# Reading the interface of a minibinder against a histidine kinase

Our starting design is a 63-residue minibinder that sits against a mostly helical surface of a histidine kinase from Hyphomicrobiales, possibly a single domain of that protein. Every structure and binding effect here is computed, and none is measured.

Target sequence: MGAHQVPSLIGTSEKVVDGQTVYPPKLLDLVHLSCQTFGDPELERDVLLLFLDQVESTGRALRATTSAVERGRLYHLVKGSARGVGAFQLAALAEDGEDDPQDDAHLAATLSAIEAVSSRVDELLAI

Starting design: PSLLEQLREKIKEAGSSEYAIDVLIYAYKIVKKIEEENGGEASDEEIEEAVRQAIEYAEYKNR

Folding the sequences together gives this model.
Amino acid sequence: MGAHQVPSLIGTSEKVVDGQTVYPPKLLDLVHLSCQTFGDPELERDVLLLFLDQVESTGRALRATTSAVERGRLYHLVKGSARGVGAFQLAALAEDGEDDPQDDAHLAATLSAIEAVSSRVDELLAI
Amino acid sequence: PSLLEQLREKIKEAGSSEYAIDVLIYAYKIVKKIEEENGGEASDEEIEEAVRQAIEYAEYKNR
């Protein structure tokens, strides 16, 4: 079971040394998403809707299976969907799970991150 | 139906769920370029071909 890595040394040029403020990892990189969708709000919305459909379905399947092989397949799907929308922390967690599908801590972490990203997407879509 | 609705439907029919988001984005870009060149909406055949090309590209890029 690997320790959760705090990305406090990556992604920011500003740090407080003693009371080091750890900025939460971006749940969704909106600059990346906007660049990929060419600033087209209809495409952006549709990409986010597709992401929700896929990741919620995959999350339900992850909760339901006890097969390491099936977990690996489902992690791979989460990783692809997450990279597609710019949810890079979720993609990294899914990759960790794909690399070690028997580890229940990876599963719990991935499922928790799916819920967090989905909630963020819900807010962006005003649903 | 809108272009995006048509693309989502064709992507589902092709069974490309692993890279579906990338396919949607790539296919949308291909179709928009076609529409700029045509000066009008892409035909159903052009949209189907764009989805096929997007799937091939997504699979290549992620191999």

The binder's first helix lays Leu4 against target Glu42, Leu43 and Asp46, while its Arg8 forms a salt bridge with Asp46. In the following loop, the backbone of Ser17 hydrogen-bonds to target Gln54, and Glu18 to target His76. The second helix presents Ile21, Leu24 and Ile25 to a largely hydrophobic patch that includes target Val47, Leu50 and Phe51. Farther along, binder Tyr28 hydrogen-bonds to target Asp40, and binder Lys29 rests on target Phe38.

Each variant is built on the best design so far, which we call the baseline, and compared with it. All substitutions are in the binder.

## 1. Y28L

With Y28L, predicted affinity falls sharply. Tyrosine here in the second helix touches target Leu43 and hydrogen-bonds to Asp40. Leucine keeps only the Leu43 contact, and binder Arg8 also packs less against target Asp46. A purely aliphatic side chain seems a poor partner for this partly acidic spot.

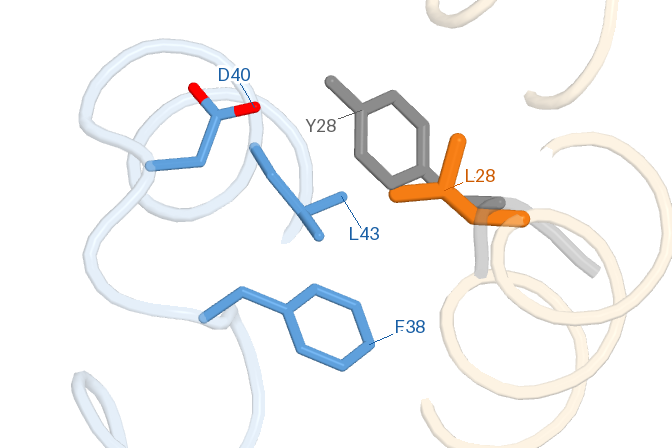
Y28L beside target Phe38, Asp40 and Leu43, with the old side chain in gray, the new one in orange and target residues in blue. Dashes in these pictures mark polar contacts in a single prediction; the text follows the consensus of the predictions, so the two can differ.

## 2. Y28S

Y28S is predicted to weaken binding. Serine has a hydroxyl and still touches target Leu43, but it is apparently too short to reach Asp40. Binder Lys32 picks up a salt bridge to that aspartate, which may explain why the loss is milder than with leucine.

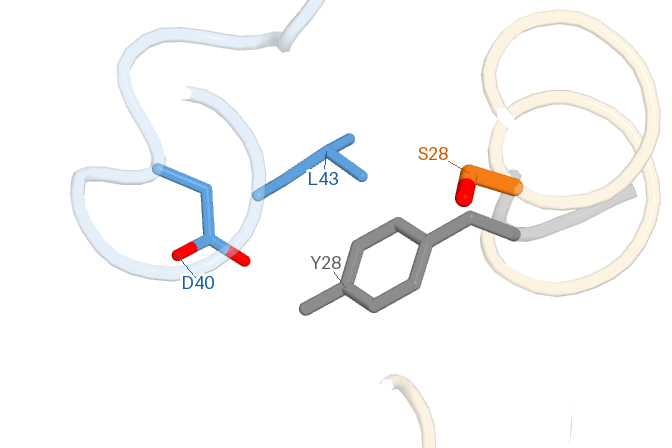
Y28S with target Asp40 and Leu43.

## 3. R63A

Predicted affinity increases with R63A, which becomes part of the baseline. Neither side chain at the binder's C-terminus makes steady contact with the target. Elsewhere, binder Arg8 gains packing on target Leu49 and Leu50, while binder Ile21 leaves Ser81. Any benefit is presumably indirect.

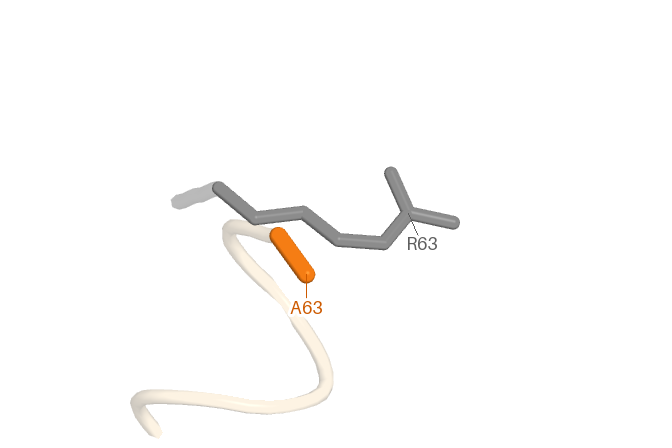
R63A, with no target residue close enough to draw.

## 4. I11Y and I25L

Combining I11Y and I25L gives much weaker predicted binding. In the first helix, tyrosine packs on target Leu50, which isoleucine only grazes. In the second, Leu25 keeps target Gln36 and Val47 but trades Phe38 for Thr37 and Leu43. Binder Glu18 loses its hydrogen bond, and Arg8 leaves target Leu49 and Leu50. We cannot tell which substitution is responsible.

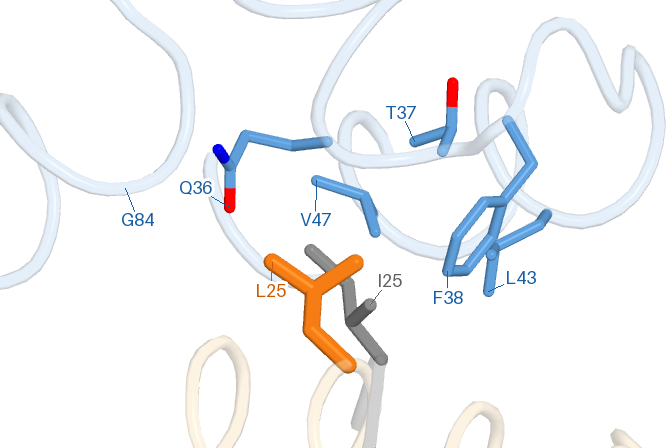
I25L among target Gln36, Thr37, Phe38, Leu43 and Val47.

## 5. Y19H

The Y19H variant is expected to be a weaker binder. This loop position has no lasting target contact as either tyrosine or histidine, and the only contact change is that binder Ile21 regains target Ser81. The contacts do not explain the result.

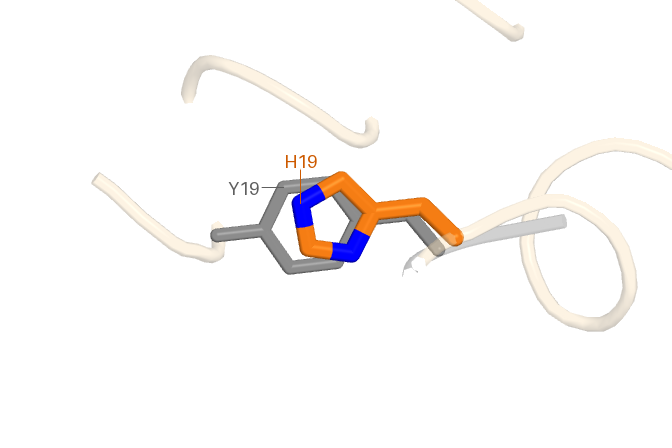
Y19H, with no target residue within drawing range.

## 6. A20V

Predicted affinity decreases with A20V. Alanine, early in the second helix, just brushes target Leu50 and Gln54. Valine packs on Leu50, but binder Arg8 loses its hold on both Leu49 and Leu50, so the new contact may come at the expense of existing ones.

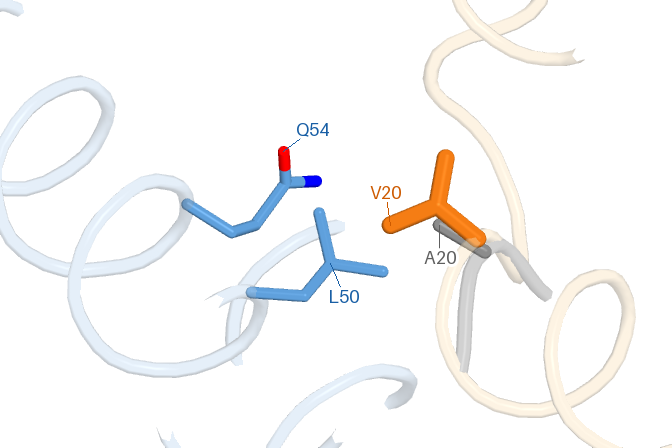
A20V next to target Leu50 and Gln54.

## 7. I21M and Y28F

Together, I21M and Y28F are predicted to weaken binding greatly. Methionine stays in the hydrophobic patch, exchanging target Leu50 for Ser81. Phenylalanine touches target Phe38 and Leu43 but cannot hydrogen-bond to Asp40. Binder Glu18 gains a salt bridge to target Arg73, while binder Leu4 and Arg8 lose packing. Either substitution could contribute.

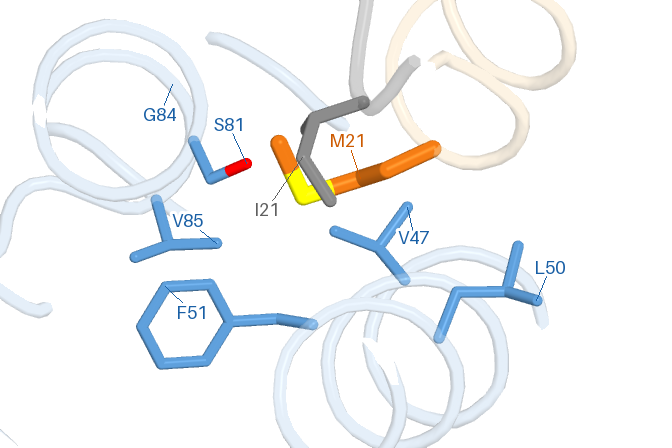
I21M amid target Val47, Leu50, Phe51, Ser81, Gly84 and Val85.

## 8. A20F

A20F brings a large drop in predicted affinity. Where alanine hardly reaches the target, the ring spreads across Leu50, Phe51, Gln54 and Ser81. Meanwhile, binder Ile21 loses target Leu50, and Arg8 loses Leu49. The ring probably crowds its neighbours, so extra contacts need not mean a better fit.

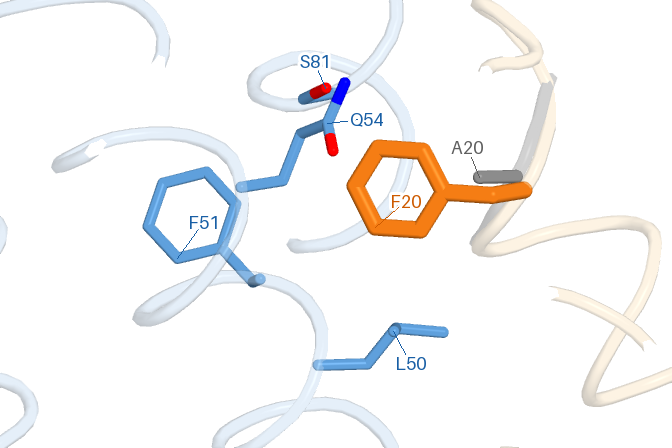
A20F against target Leu50, Phe51, Gln54 and Ser81.

## 9. E18I

Predicted binding is weaker with E18I. Isoleucine preserves this loop residue's packing on target His76 and Leu77, but has no carboxylate to hydrogen-bond with the histidine. Binder Arg8 also slips off target Leu50. Packing alone appears to be an incomplete replacement for the polar contact.

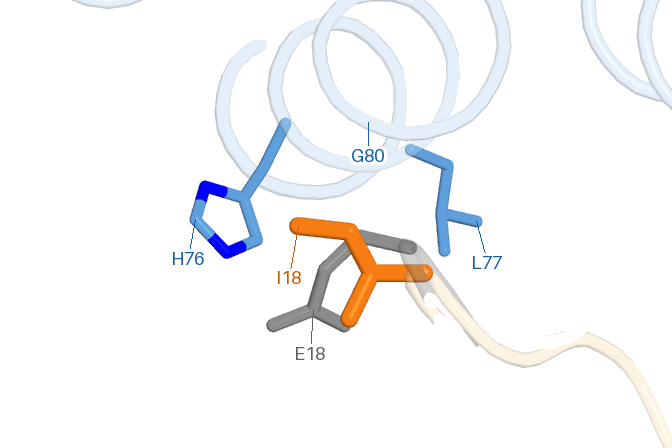
E18I near target His76, Leu77 and Gly80.

## 10. Y28F

On its own, Y28F makes predicted affinity fall steeply. The ring packs on target Asp40 and Leu43, but the hydrogen bond to Asp40 disappears, as does binder Arg8's contact with target Leu49. Since the side chains differ only by a hydroxyl, that group seems valuable in this baseline.

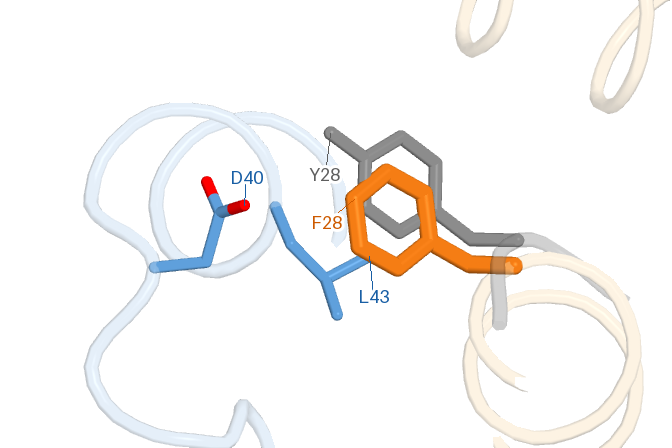
Y28F alongside target Asp40 and Leu43.

## 11. R8K and E18I

The variant pairing R8K with E18I is expected to be a weaker binder. Lysine keeps the salt bridge to target Asp46 but lacks arginine's packing on Leu49 and Leu50. Ile18 again forgoes the hydrogen bond to target His76. Because E18I alone has a similar outcome, we cannot assign a separate cost to lysine.

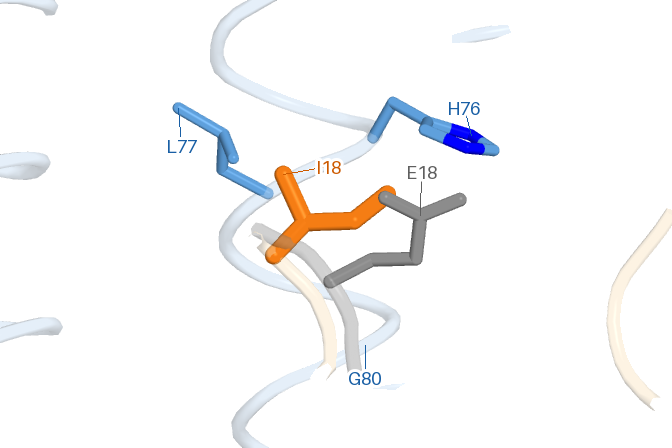
E18I with target His76, Leu77 and Gly80.

## 12. L4A

L4A is predicted to strengthen binding, and we carry it forward alongside R63A. Alanine touches the same target residues as leucine: Glu42, Leu43 and Asp46. Binder Leu24 now reaches target Leu43 as well. A smaller side chain on the first helix may let the binder settle more snugly.

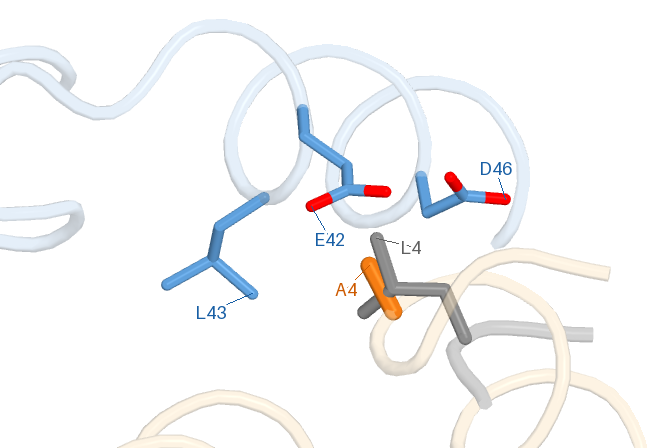
L4A facing target Glu42, Leu43 and Asp46.

## 13. Y28F and N38Q

With Y28F and N38Q, predicted affinity is essentially unchanged, and the baseline stays. Phenylalanine retains tyrosine's packing on target Phe38, Asp40 and Leu43, without the hydrogen bond. Binder position 38, in the second helix, has no steady target contact either way. N38Q or the Ala4 background might offset the missing hydroxyl, though the contacts do not show how. That hydrogen bond is evidently not always essential.

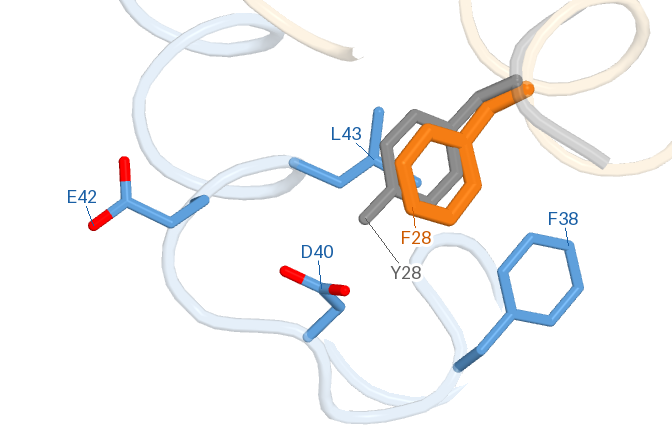
Y28F near target Phe38, Asp40, Glu42 and Leu43.

## 14. I25W

Predicted binding is far weaker with I25W. Isoleucine nestles against target Gln36, Phe38 and Val47, whereas the tryptophan variant cannot be placed reliably on the target. The indole may be too large for this space, but we have no dependable contacts to confirm that.

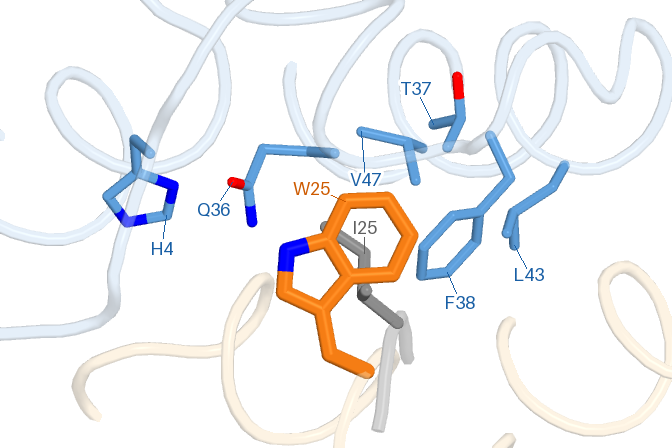
I25W with target Gln36, Thr37, Phe38, Leu43 and Val47.

## 15. A20M and I25M

Predicted affinity decreases sharply when A20M accompanies I25M. Met20 turns alanine's glancing contacts with target Leu50 and Gln54 into packing. Met25 keeps target Gln36 and Val47 but swaps Phe38 for Gly84, and binder Lys12 gains a salt bridge to target Asp53. Flexible methionines may fit less precisely, although neither is tested alone.

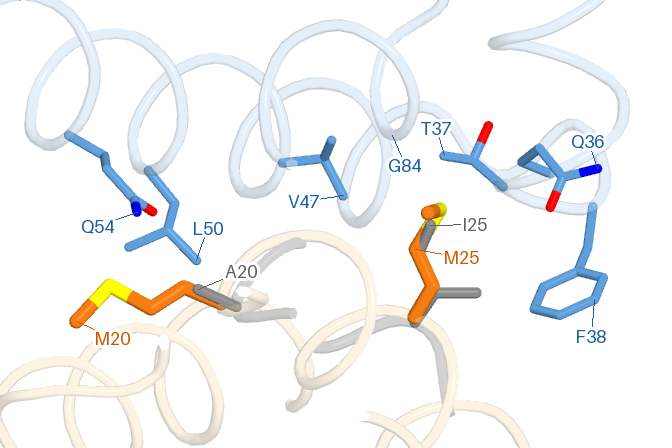
A20M and I25M with target Gln36, Phe38, Val47, Leu50, Gln54 and Gly84.

## 16. E18I and A20M

E18I with A20M is predicted to weaken binding. Ile18 touches target His76 and Gly80, giving up the hydrogen bond and leaving Leu77, which binder Ser16 now contacts. Met20 again packs on target Leu50 and Gln54. The outcome resembles E18I alone, so methionine offers no evident rescue.

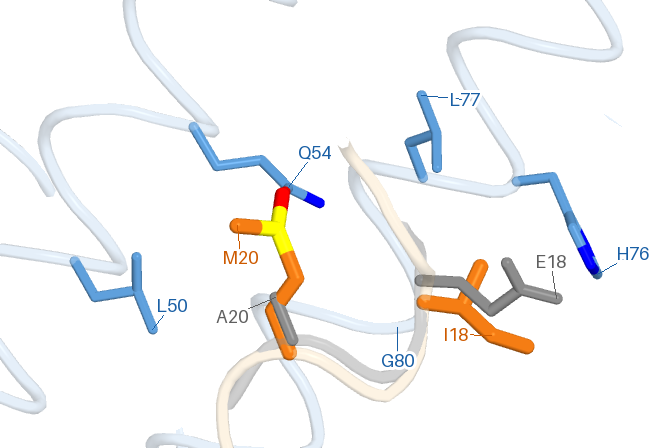
E18I and A20M with target Leu50, Gln54, His76, Leu77 and Gly80.

## 17. I21V

I21V leaves predicted binding about the same and is not adopted. The shorter valine lets go of target Val47 and Leu50 but keeps Phe51, Gly84 and Val85. Those remaining contacts may be the ones that matter most for this branched, hydrophobic side chain.

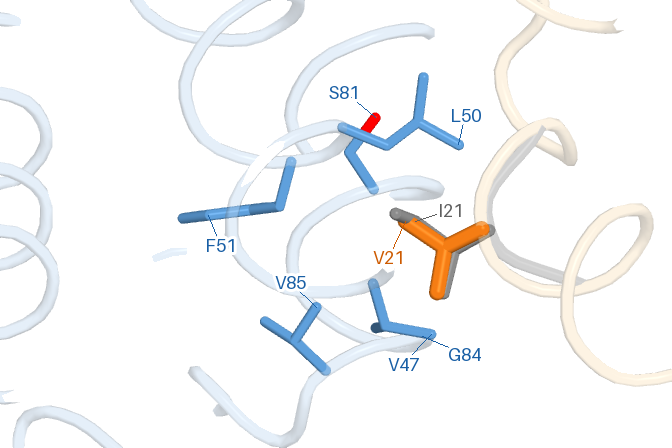
I21V among target Val47, Leu50, Phe51, Gly84 and Val85.

## 18. A4D

A4D is expected to make a much weaker binder. Aspartate places a negative charge close to target Glu42 and also lies against Asp46. Target Leu43 loses contact with both this position and binder Leu24. Charge repulsion is the likely cause, and a new salt bridge from binder Lys12 to target Asp53 does not compensate.

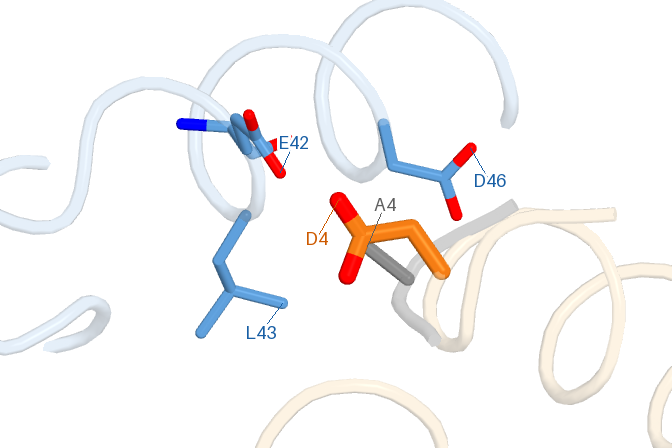
A4D beside target Glu42, Leu43 and Asp46.

## 19. A20I and D22L

Predicted affinity rises with A20I and D22L, and both enter the baseline. Ile20 packs on target Leu50 and Gln54, which alanine only skims. Binder position 22, also in the second helix, shifts from grazing target Gly84 to grazing Gln36, and sheds its negative charge. Binder Lys12 gains packing on target Asp53, while Ile25 loses Val47.

Unlike valine or phenylalanine at position 20, this pair leaves Arg8's packing intact. Isoleucine may fit better, or removing an acid near an acidic target may help; no variant separates the two.

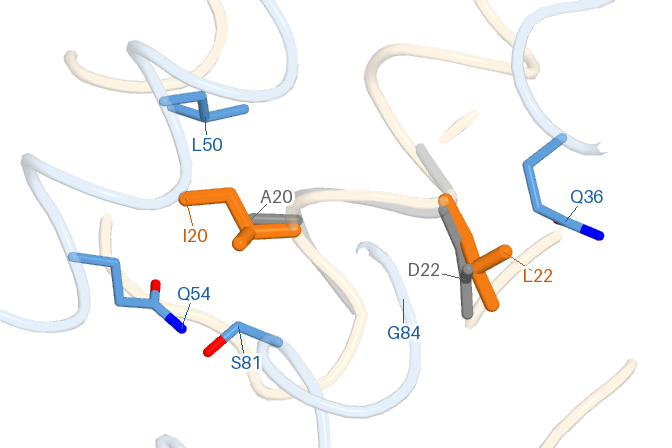
A20I and D22L with target Gln36, Leu50, Gln54, Ser81 and Gly84.

## The final design and what this target wants

The best design overall carries L4A, A20I, D22L and R63A. Its predicted binding is much stronger than that of the starting design, and its interface is modelled with confidence.

Final design: PSLAEQLREKIKEAGSSEYIILVLIYAYKIVKKIEEENGGEASDEEIEEAVRQAIEYAEYKNA

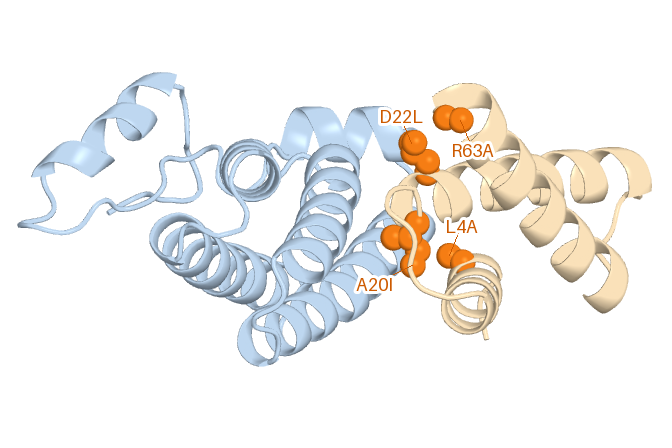
The final complex, with the target in pale blue, the binder in pale orange and the side chains that differ from the start as orange spheres.

The predictions favor a hydrophobic centre on the binder's second helix. Ile21 and Leu24 together cover target Leu43, Val47, Leu50, Phe51, Gly84 and Val85, with valine tolerated at binder position 21. Position 25 does best as isoleucine, against target Gln36 and Phe38. Isoleucine at position 20 is favored in combination with Leu22, whereas valine or phenylalanine alone lowers predicted affinity.

Around that centre, the predictions favor polar partners that also pack: binder Glu18 at target His76, and binder Tyr28 at target Asp40, although the need for the tyrosine hydroxyl depends on context. On the first helix, Arg8 pairs with target Asp46 while lying across Leu49 and Leu50, and position 4 prefers small, neutral alanine.

The things to avoid are a negative charge facing target Glu42, large aromatics at binder positions 20 and 25, and leucine or serine at position 28. Positions away from the interface also deserve care, since substitutions at 19 and 63 shift predicted affinity without any steady contact with the target.